Shaping a nanobody against a DUF5678 protein

The starting design is a 124-residue nanobody set against a DUF5678 domain-containing protein from a Chloroflexota bacterium. Every structure and binding effect here is computed rather than measured.

Target sequence: MLTVTLKPDMAEQINQMANSNQATAEDFVDSILRQHVRAFRREKIRAESNAFEEQKQSLLDQYRGEYVAVHEGKVIDHDPSLRALHLRVFAKLGHTPVLLKKVTDEPDRVLVFRSPKIVRNGA

Starting nanobody: QVQLQQSGGGLVQAGGSLRLSCAASGRTSSIYAVGWFRQAPGKEREFVGGIFIESGVITYADSVRGRFTISRDDAKATVYLQMNSLKPEDTAVYYCATDDVPQFWFDPDDFEIWGQGTQVTVSS

Co-folded model of the target and the binder:
Amino acid sequence: MLTVTLKPDMAEQINQMANSNQATAEDFVDSILRQHVRAFRREKIRAESNAFEEQKQSLLDQYRGEYVAVHEGKVIDHDPSLRALHLRVFAKLGHTPVLLKKVTDEPDRVLVFRSPKIVRNGA
Amino acid sequence: QVQLQQSGGGLVQAGGSLRLSCAASGRTSSIYAVGWFRQAPGKEREFVGGIFIESGVITYADSVRGRFTISRDDAKATVYLQMNSLKPEDTAVYYCATDDVPQFWFDPDDFEIWGQGTQVTVSS
Repeated sequence: MLTVTLKPDMAEQINQMANSNQATAEDFVDSILRQHVRAFRREKIRAESNAFEEQKQSLLDQYRGEYVAVHEGKVIDHDPSLRALHLRVFAKLGHTPVLLKKVTDEPDRVLVFRSPKIVRNGA
Repeated sequence: QVQLQQSGGGLVQAGGSLRLSCAASGRTSSIYAVGWFRQAPGKEREFVGGIFIESGVITYADSVRGRFTISRDDAKATVYLQMNSLKPEDTAVYYCATDDVPQFWFDPDDFEIWGQGTQVTVSS
């Protein structure tokens, strides 16, 4: 369990904002923190995707046809099997946002539930 | 746009079984994970179990591990929650949820697309 103590000036401001939203200070702070954590996770994945694209030619030279795990802008693991990579990264890093992506020069494919046929856009 | 339609649920005696369904429609190609969550009256929504679609990785909350099983039927774009050995404590509204951002964790605040909810009531 994590407990934090707000400085008096911040506590006063939080109480005023919570009251304006008809919420307890606890619920108000919890809501803000959850929104921030969500935004942080999404931004980290975007940053890892950008890092992947910046390195793409080098990754194609080294890992073509494999999946890579990108964390803090670097490839930290790779595997031909997405499942094996996913399980290993999860065991090592837990819920830390990490990009898992296949290294290919084909355009990104739209992911689907596993189907016996390829799903196509349009028509 | 992805929509989730739930079915299943109902009243069952302790020790019984139910199977819940979560059928996806629309742009199902955007689905990276499907999570099951539940909310009892007066409590926060809690994680039950989930599946990552491409990798096939499945994870469960400790409270249901060994009793609940997640499966899928890709032809129907449907995820199932098989609930066995049900206890009165499992009584809740069950929700399936998904999101269109690649990630492999299950926090209810990260999911934006929710099914309508299915009541499960387990009598003693």

Numbering runs sequentially along each chain, without an antibody scheme, and residues belong to the binder unless marked as the target's. CDR1 and nearby framework residues gather around target F113, while CDR2 lies against the helix bearing target L82, R83, H86 and L87. In CDR3, F104 and W105 rest on the target, and acidic side chains pair with target R34, R38, R41 and R42. Each round alters the current lead, initially this design, and replacements carry forward only when the prediction improves.

Problem 1. Take S30I, V34Y, I53V and V101D. I53 touches target F113 and V101 target R42, while S30 and V34 have no lasting contacts. Does predicted binding improve?

Solution. No, it is predicted to worsen, and no reliable pose emerges to show which replacement matters.

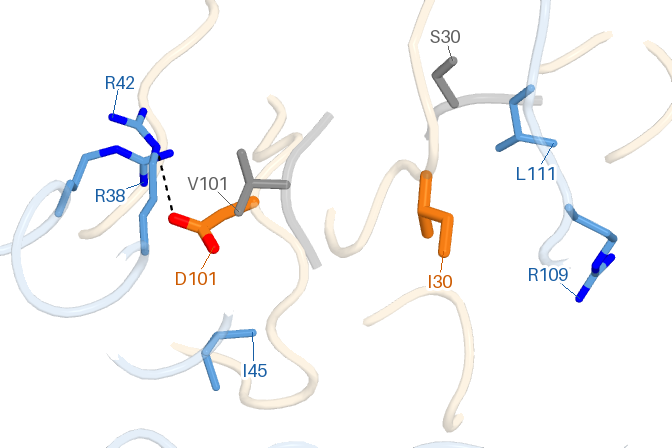
V101D and S30I near target R38, R42, I45, R109 and L111, with old side chains gray, new ones orange and target residues blue. Throughout, dashed lines are the polar contacts of just the one model drawn; some don't hold up in repeat predictions, and the text doesn't count them.

Problem 2. I31 rests on target F113, S55 meets target L82 and H86, and the G56 backbone hydrogen-bonds to target R83. True or false: I31V, S55Y and G56S weaken predicted binding.

Solution. True, modelled binding falls. The placement is uncertain, though tyrosine may be too bulky beside the helix.

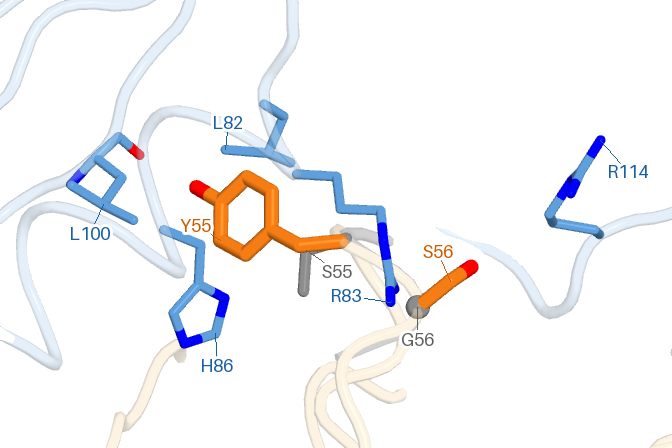
S55Y and G56S, overlaid on the earlier pose, near target L82, R83 and H86.

Problem 3. F52 lies against target H86. Does F52N enhance predicted affinity?

Solution. No, predicted affinity is greatly diminished, and the pose is unresolved. A small amide probably cannot replace an aromatic ring against histidine.

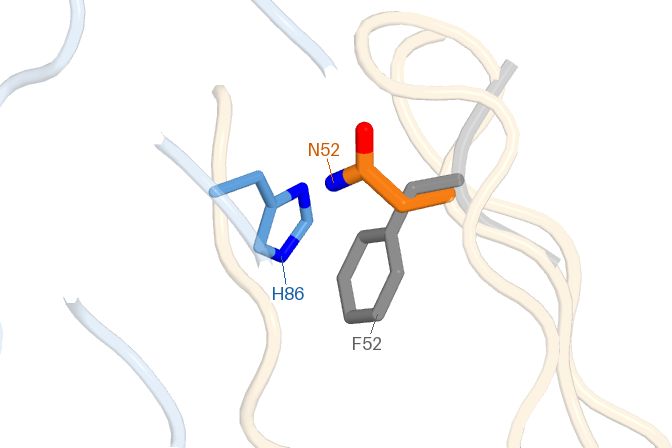
F52N, overlaid on the earlier pose, beside target H86.

Problem 4. S29, I31 and F52 touch target V110, F113 and H86 respectively, and D110 bonds with target R41 and R42. Do S29T, I31S, F52I and D110H improve predicted binding?

Solution. No, computed binding is worse, with no dependable structure. Losing the ring or the salt bridge to target R41 could each contribute.

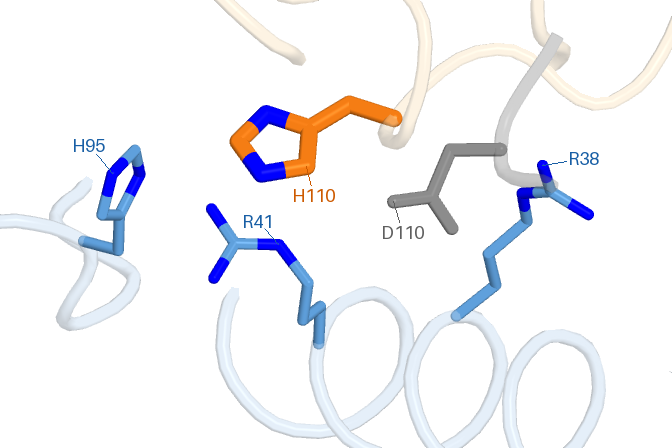
D110H near target R38, R41 and H95.

Problem 5. S55 touches target L82 and hydrogen-bonds to target H86, V101 meets target R42, and Q103 has no regular partner. F104 nestles among target H86, F90, V98 and L100. True or false: S55A, V101Q, Q103H and F104M weaken predicted binding.

Solution. False; predicted binding improves, and this becomes the current lead. A55 keeps the packing without the hydrogen bond, while Q101 grazes target I45 and H103 target H86. M104 retains the ring's partners and adds target V89, and W105 gains target T96. Flexible methionine may fit this largely hydrophobic patch better, but its contribution is not isolated.

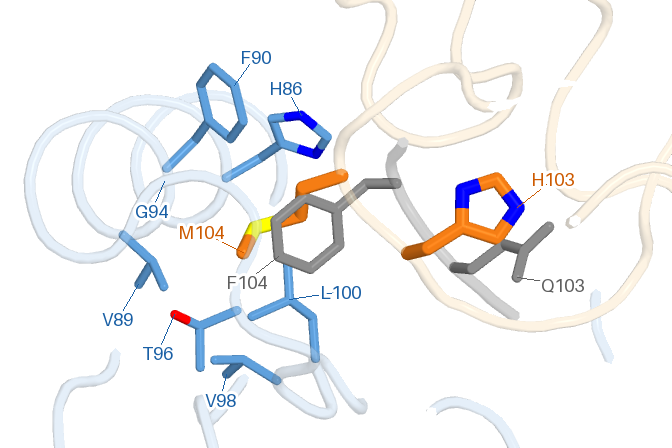
F104M and Q103H with target H86, V89, F90, V98 and L100.

Problem 6. I31 and I53 now touch target V112 and F113, G56 bonds to target R83, and V57 covers target R83, H86 and L87. Do I31N, I53V, G56N and V57G enhance predicted affinity?

Solution. No, it is diminished in the prediction. The new contacts are unknown, but smaller or more polar side chains plausibly sacrifice hydrophobic packing.

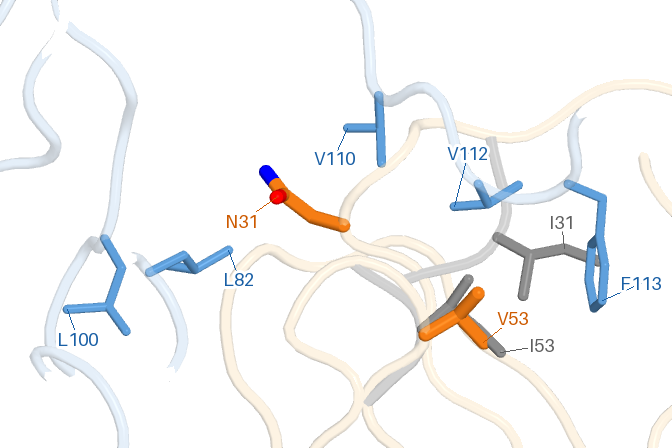
I31N and I53V, overlaid on the earlier pose, near target V112 and F113.

Problem 7. S29 and S30 brush the loop around target V110, and I53 rests on target V112 and F113. Do S29P, S30G and I53T improve predicted binding?

Solution. No, it is expected to be worse. The binder shifts and A24 reaches target F113, but P29 and G30 only skim the loop and T53 loses steady contact. Threonine may be too small and polar here.

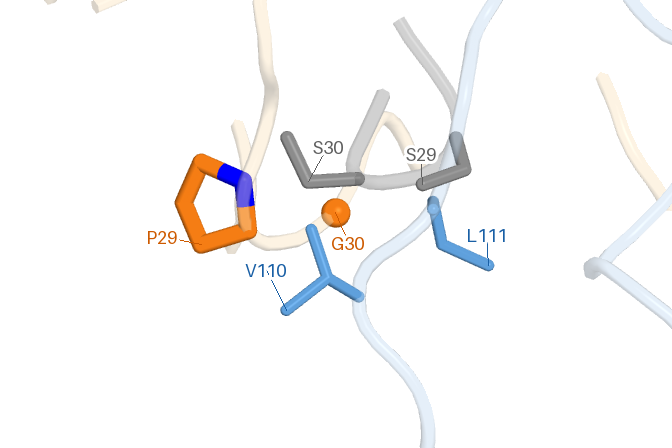
S29P and S30G near target V110 and L111, with the old binder overlaid on the new pose.

Problem 8. S29 skims that loop, I53 meets target V112 and F113, and V57 lies on target R83, H86 and L87. True or false: S29G, I53V and V57N weaken predicted binding.

Solution. True, modelled binding drops sharply, without a trustworthy pose. Removing hydrophobic surface at two sites may be responsible.

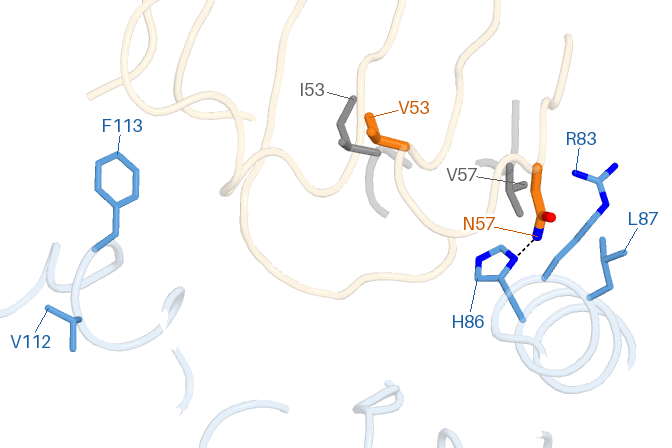
V57N and I53V with target R83, H86, L87, V112 and F113.

Problem 9. F52D replaces the ring beside target H86 with an acid. Is predicted affinity enhanced?

Solution. No, computed affinity is far lower, and the placement is unclear. As with asparagine, lost ring packing is the likely cost.

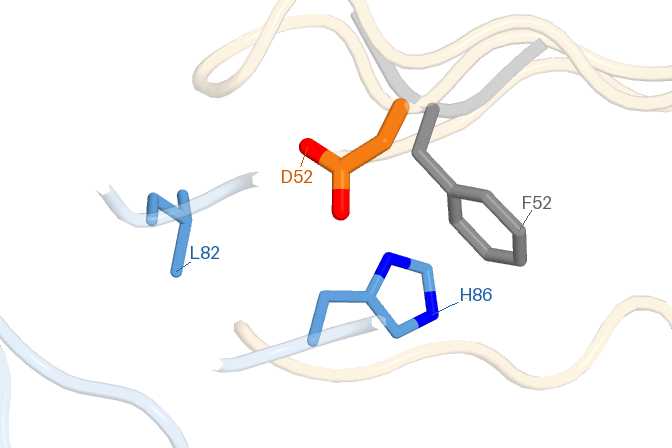
F52D beside target L82 and H86.

Problem 10. T28 grazes target V112 and F113, and A55 meets target L82 and H86. W105 lies on target R41 and H95 through P97, and D109 pairs with target R34. Do T28V, A55G, W105F and D109Y improve predicted binding?

Solution. No, predicted binding is much worse. With no settled pose, the missing methyl, smaller ring and lost charge all remain suspects.

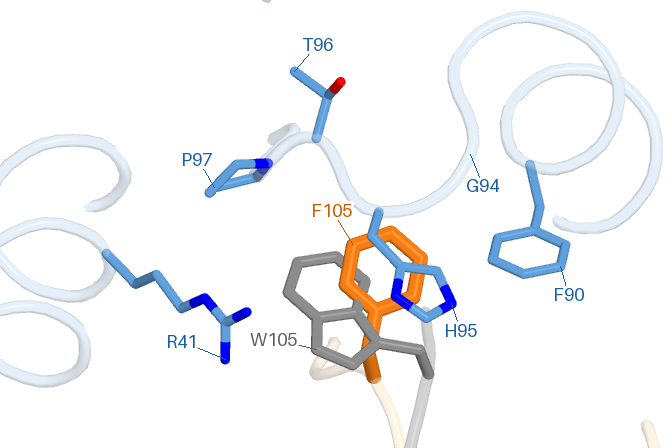
W105F, overlaid on the earlier pose, near target R41, H95, T96 and P97.

Problem 11. A55 sits against target L82 and H86. True or false: A55G alone weakens predicted binding.

Solution. True, modelled binding falls steeply and no clear pose remains. Glycine probably removes packing and loosens the loop, which could be enough to explain the previous round too.

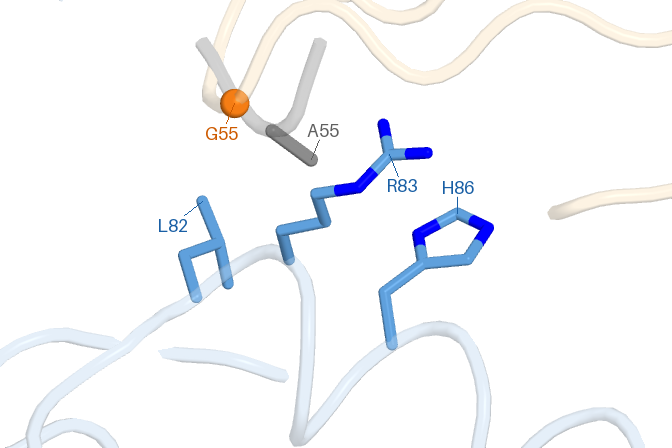
A55G, overlaid on the earlier pose, with target L82, R83 and H86.

Problem 12. S30 brushes target V110 and V112, and V57 covers target R83, H86 and L87. D110 and E112 form salt bridges with target R41 and R42 respectively. Do S30N, V57T, D110L and E112Y enhance predicted affinity?

Solution. No, expected affinity is greatly diminished. Contacts cannot be assigned, but removing acids that face arginines is a plausible cause.

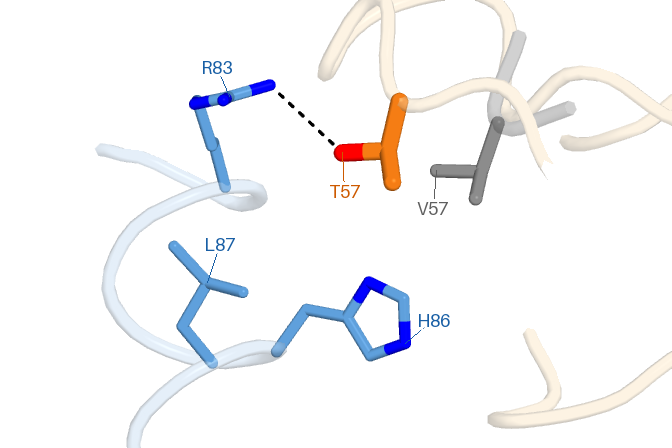
V57T with target R83, H86 and L87.

Problem 13. G56 bonds to target R83, V57 touches target R83, H86 and L87, and D109 pairs with target R34. Do G56A, V57I and D109E improve predicted binding?

Solution. Yes, predicted binding goes up, making this the current lead. Those contacts persist, E109 adds a backbone hydrogen bond to target R38, and W105 reaches target F90. Slightly larger side chains of similar chemistry may fit more snugly, though none earns individual credit.

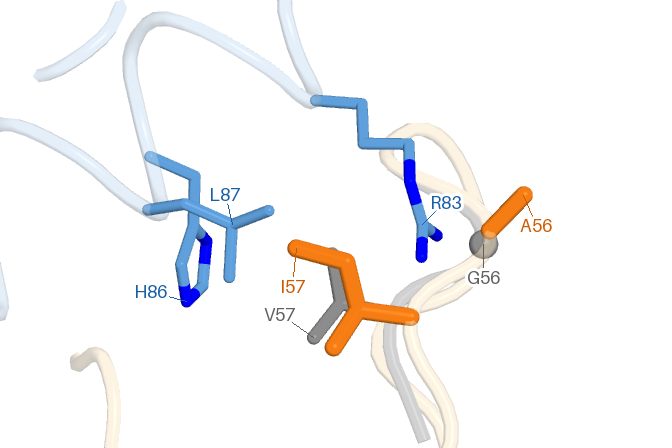
V57I and G56A with target R83, H86 and L87.

Problem 14. S29 and S30 graze target V110, D107 pairs with target R41, and E109 bonds with target R34 and R38. True or false: S29D, S30P, D107N and E109M weaken predicted binding.

Solution. True, computed binding is far weaker. In a shifted pose, P30 meets target V110 and M109 target V37, but the salt bridges at 107 and 109 vanish. F52 also leaves target H86, and E54 leaves target Y67. The lost charges may have helped hold the binder in place.

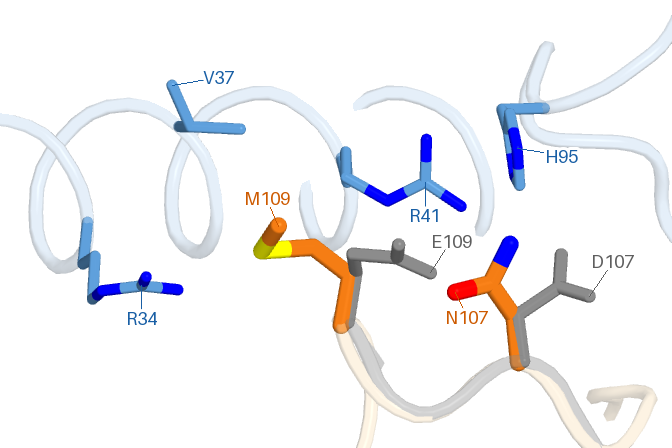
E109M and D107N near target R34, V37, R41 and H95, with the old binder overlaid on the new pose.

Problem 15. A33 makes no lasting contact with the target. Does A33S enhance predicted affinity?

Solution. Yes, predicted affinity is enhanced, and this becomes the current lead. S33 has no steady target partner either, but the pose shifts: Y32 hydrogen-bonds to target H86 and P102 meets target L100. The effect appears indirect, perhaps through loop positioning.

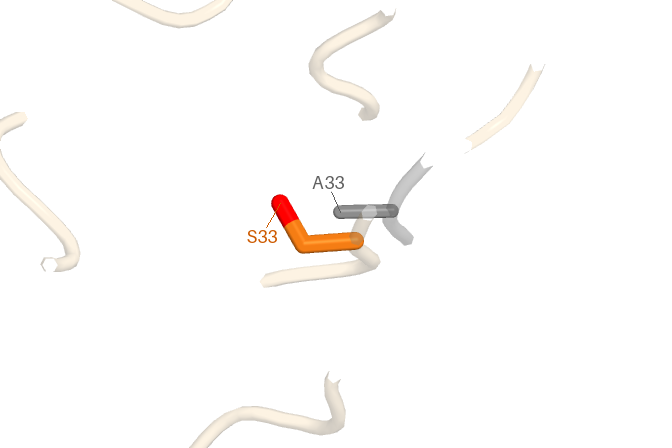
A33S, with no target residue close enough to draw.

Problem 16. A56 bonds to target R83, and Q101 touches target I45 and hydrogen-bonds to the backbone of target R42. D107 and E112 pair with target R41 and R38 respectively. Do A56V, Q101K, D107E and E112S improve predicted binding?

Solution. No, modelled binding is much worse. As the binder moves, V56 keeps its bond, K101 retains only target I45, E107 turns to target H95, and S112 disengages. D100 loses its salt bridge to target R42, and the previous round's new contacts disappear. Adding a positive charge while removing an acid probably suits this arginine-rich helix poorly.

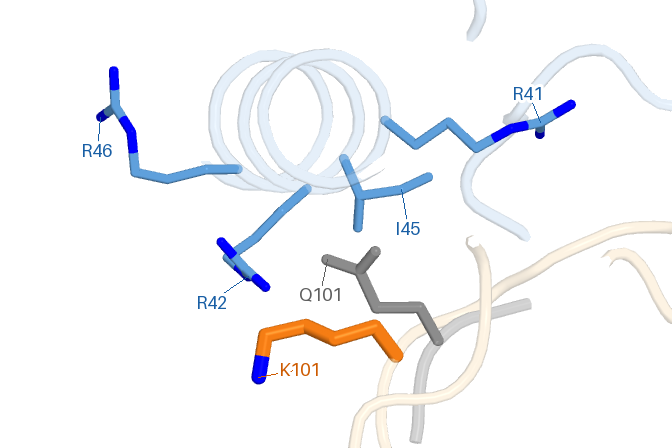
Q101K with target R41, R42, I45 and R46.

The best design comes from round 15 and is predicted to bind far better than the start. It carries A33S, S55A, G56A, V57I, V101Q, Q103H, F104M and D109E.

Final nanobody: QVQLQQSGGGLVQAGGSLRLSCAASGRTSSIYSVGWFRQAPGKEREFVGGIFIEAAIITYADSVRGRFTISRDDAKATVYLQMNSLKPEDTAVYYCATDDQPHMWFDPEDFEIWGQGTQVTVSS

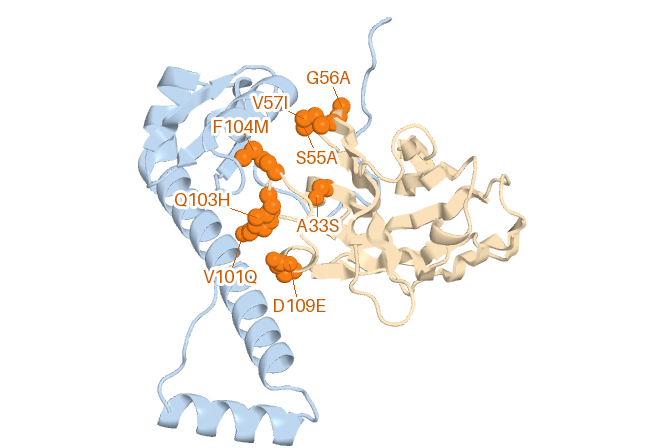
The final complex, with the target pale blue, the binder pale orange and side chains differing from the start as orange spheres.

The predictions favor an acidic CDR3, with D99, D100, D107, E109, D110 and E112 facing target R34, R38, R41 and R42, and neutral Q101 alongside. They also favor hydrophobic packing nearby: M104 against target V89, F90 and L100, and W105 between target R41 and the loop around target P97.

Along the helix bearing target H86, they favor aromatic F52, small A55 and A56, and hydrophobic I57. Y32 and E54 hydrogen-bond to target H86 and Y67 respectively, and S33 seems to help indirectly. The clearest things to avoid are small polar residues at 52 and glycine at 55. Combined replacements also suggest, less firmly, avoiding smaller residues at 31 and 53, polar ones at 57, and any loss of CDR3's negative charge.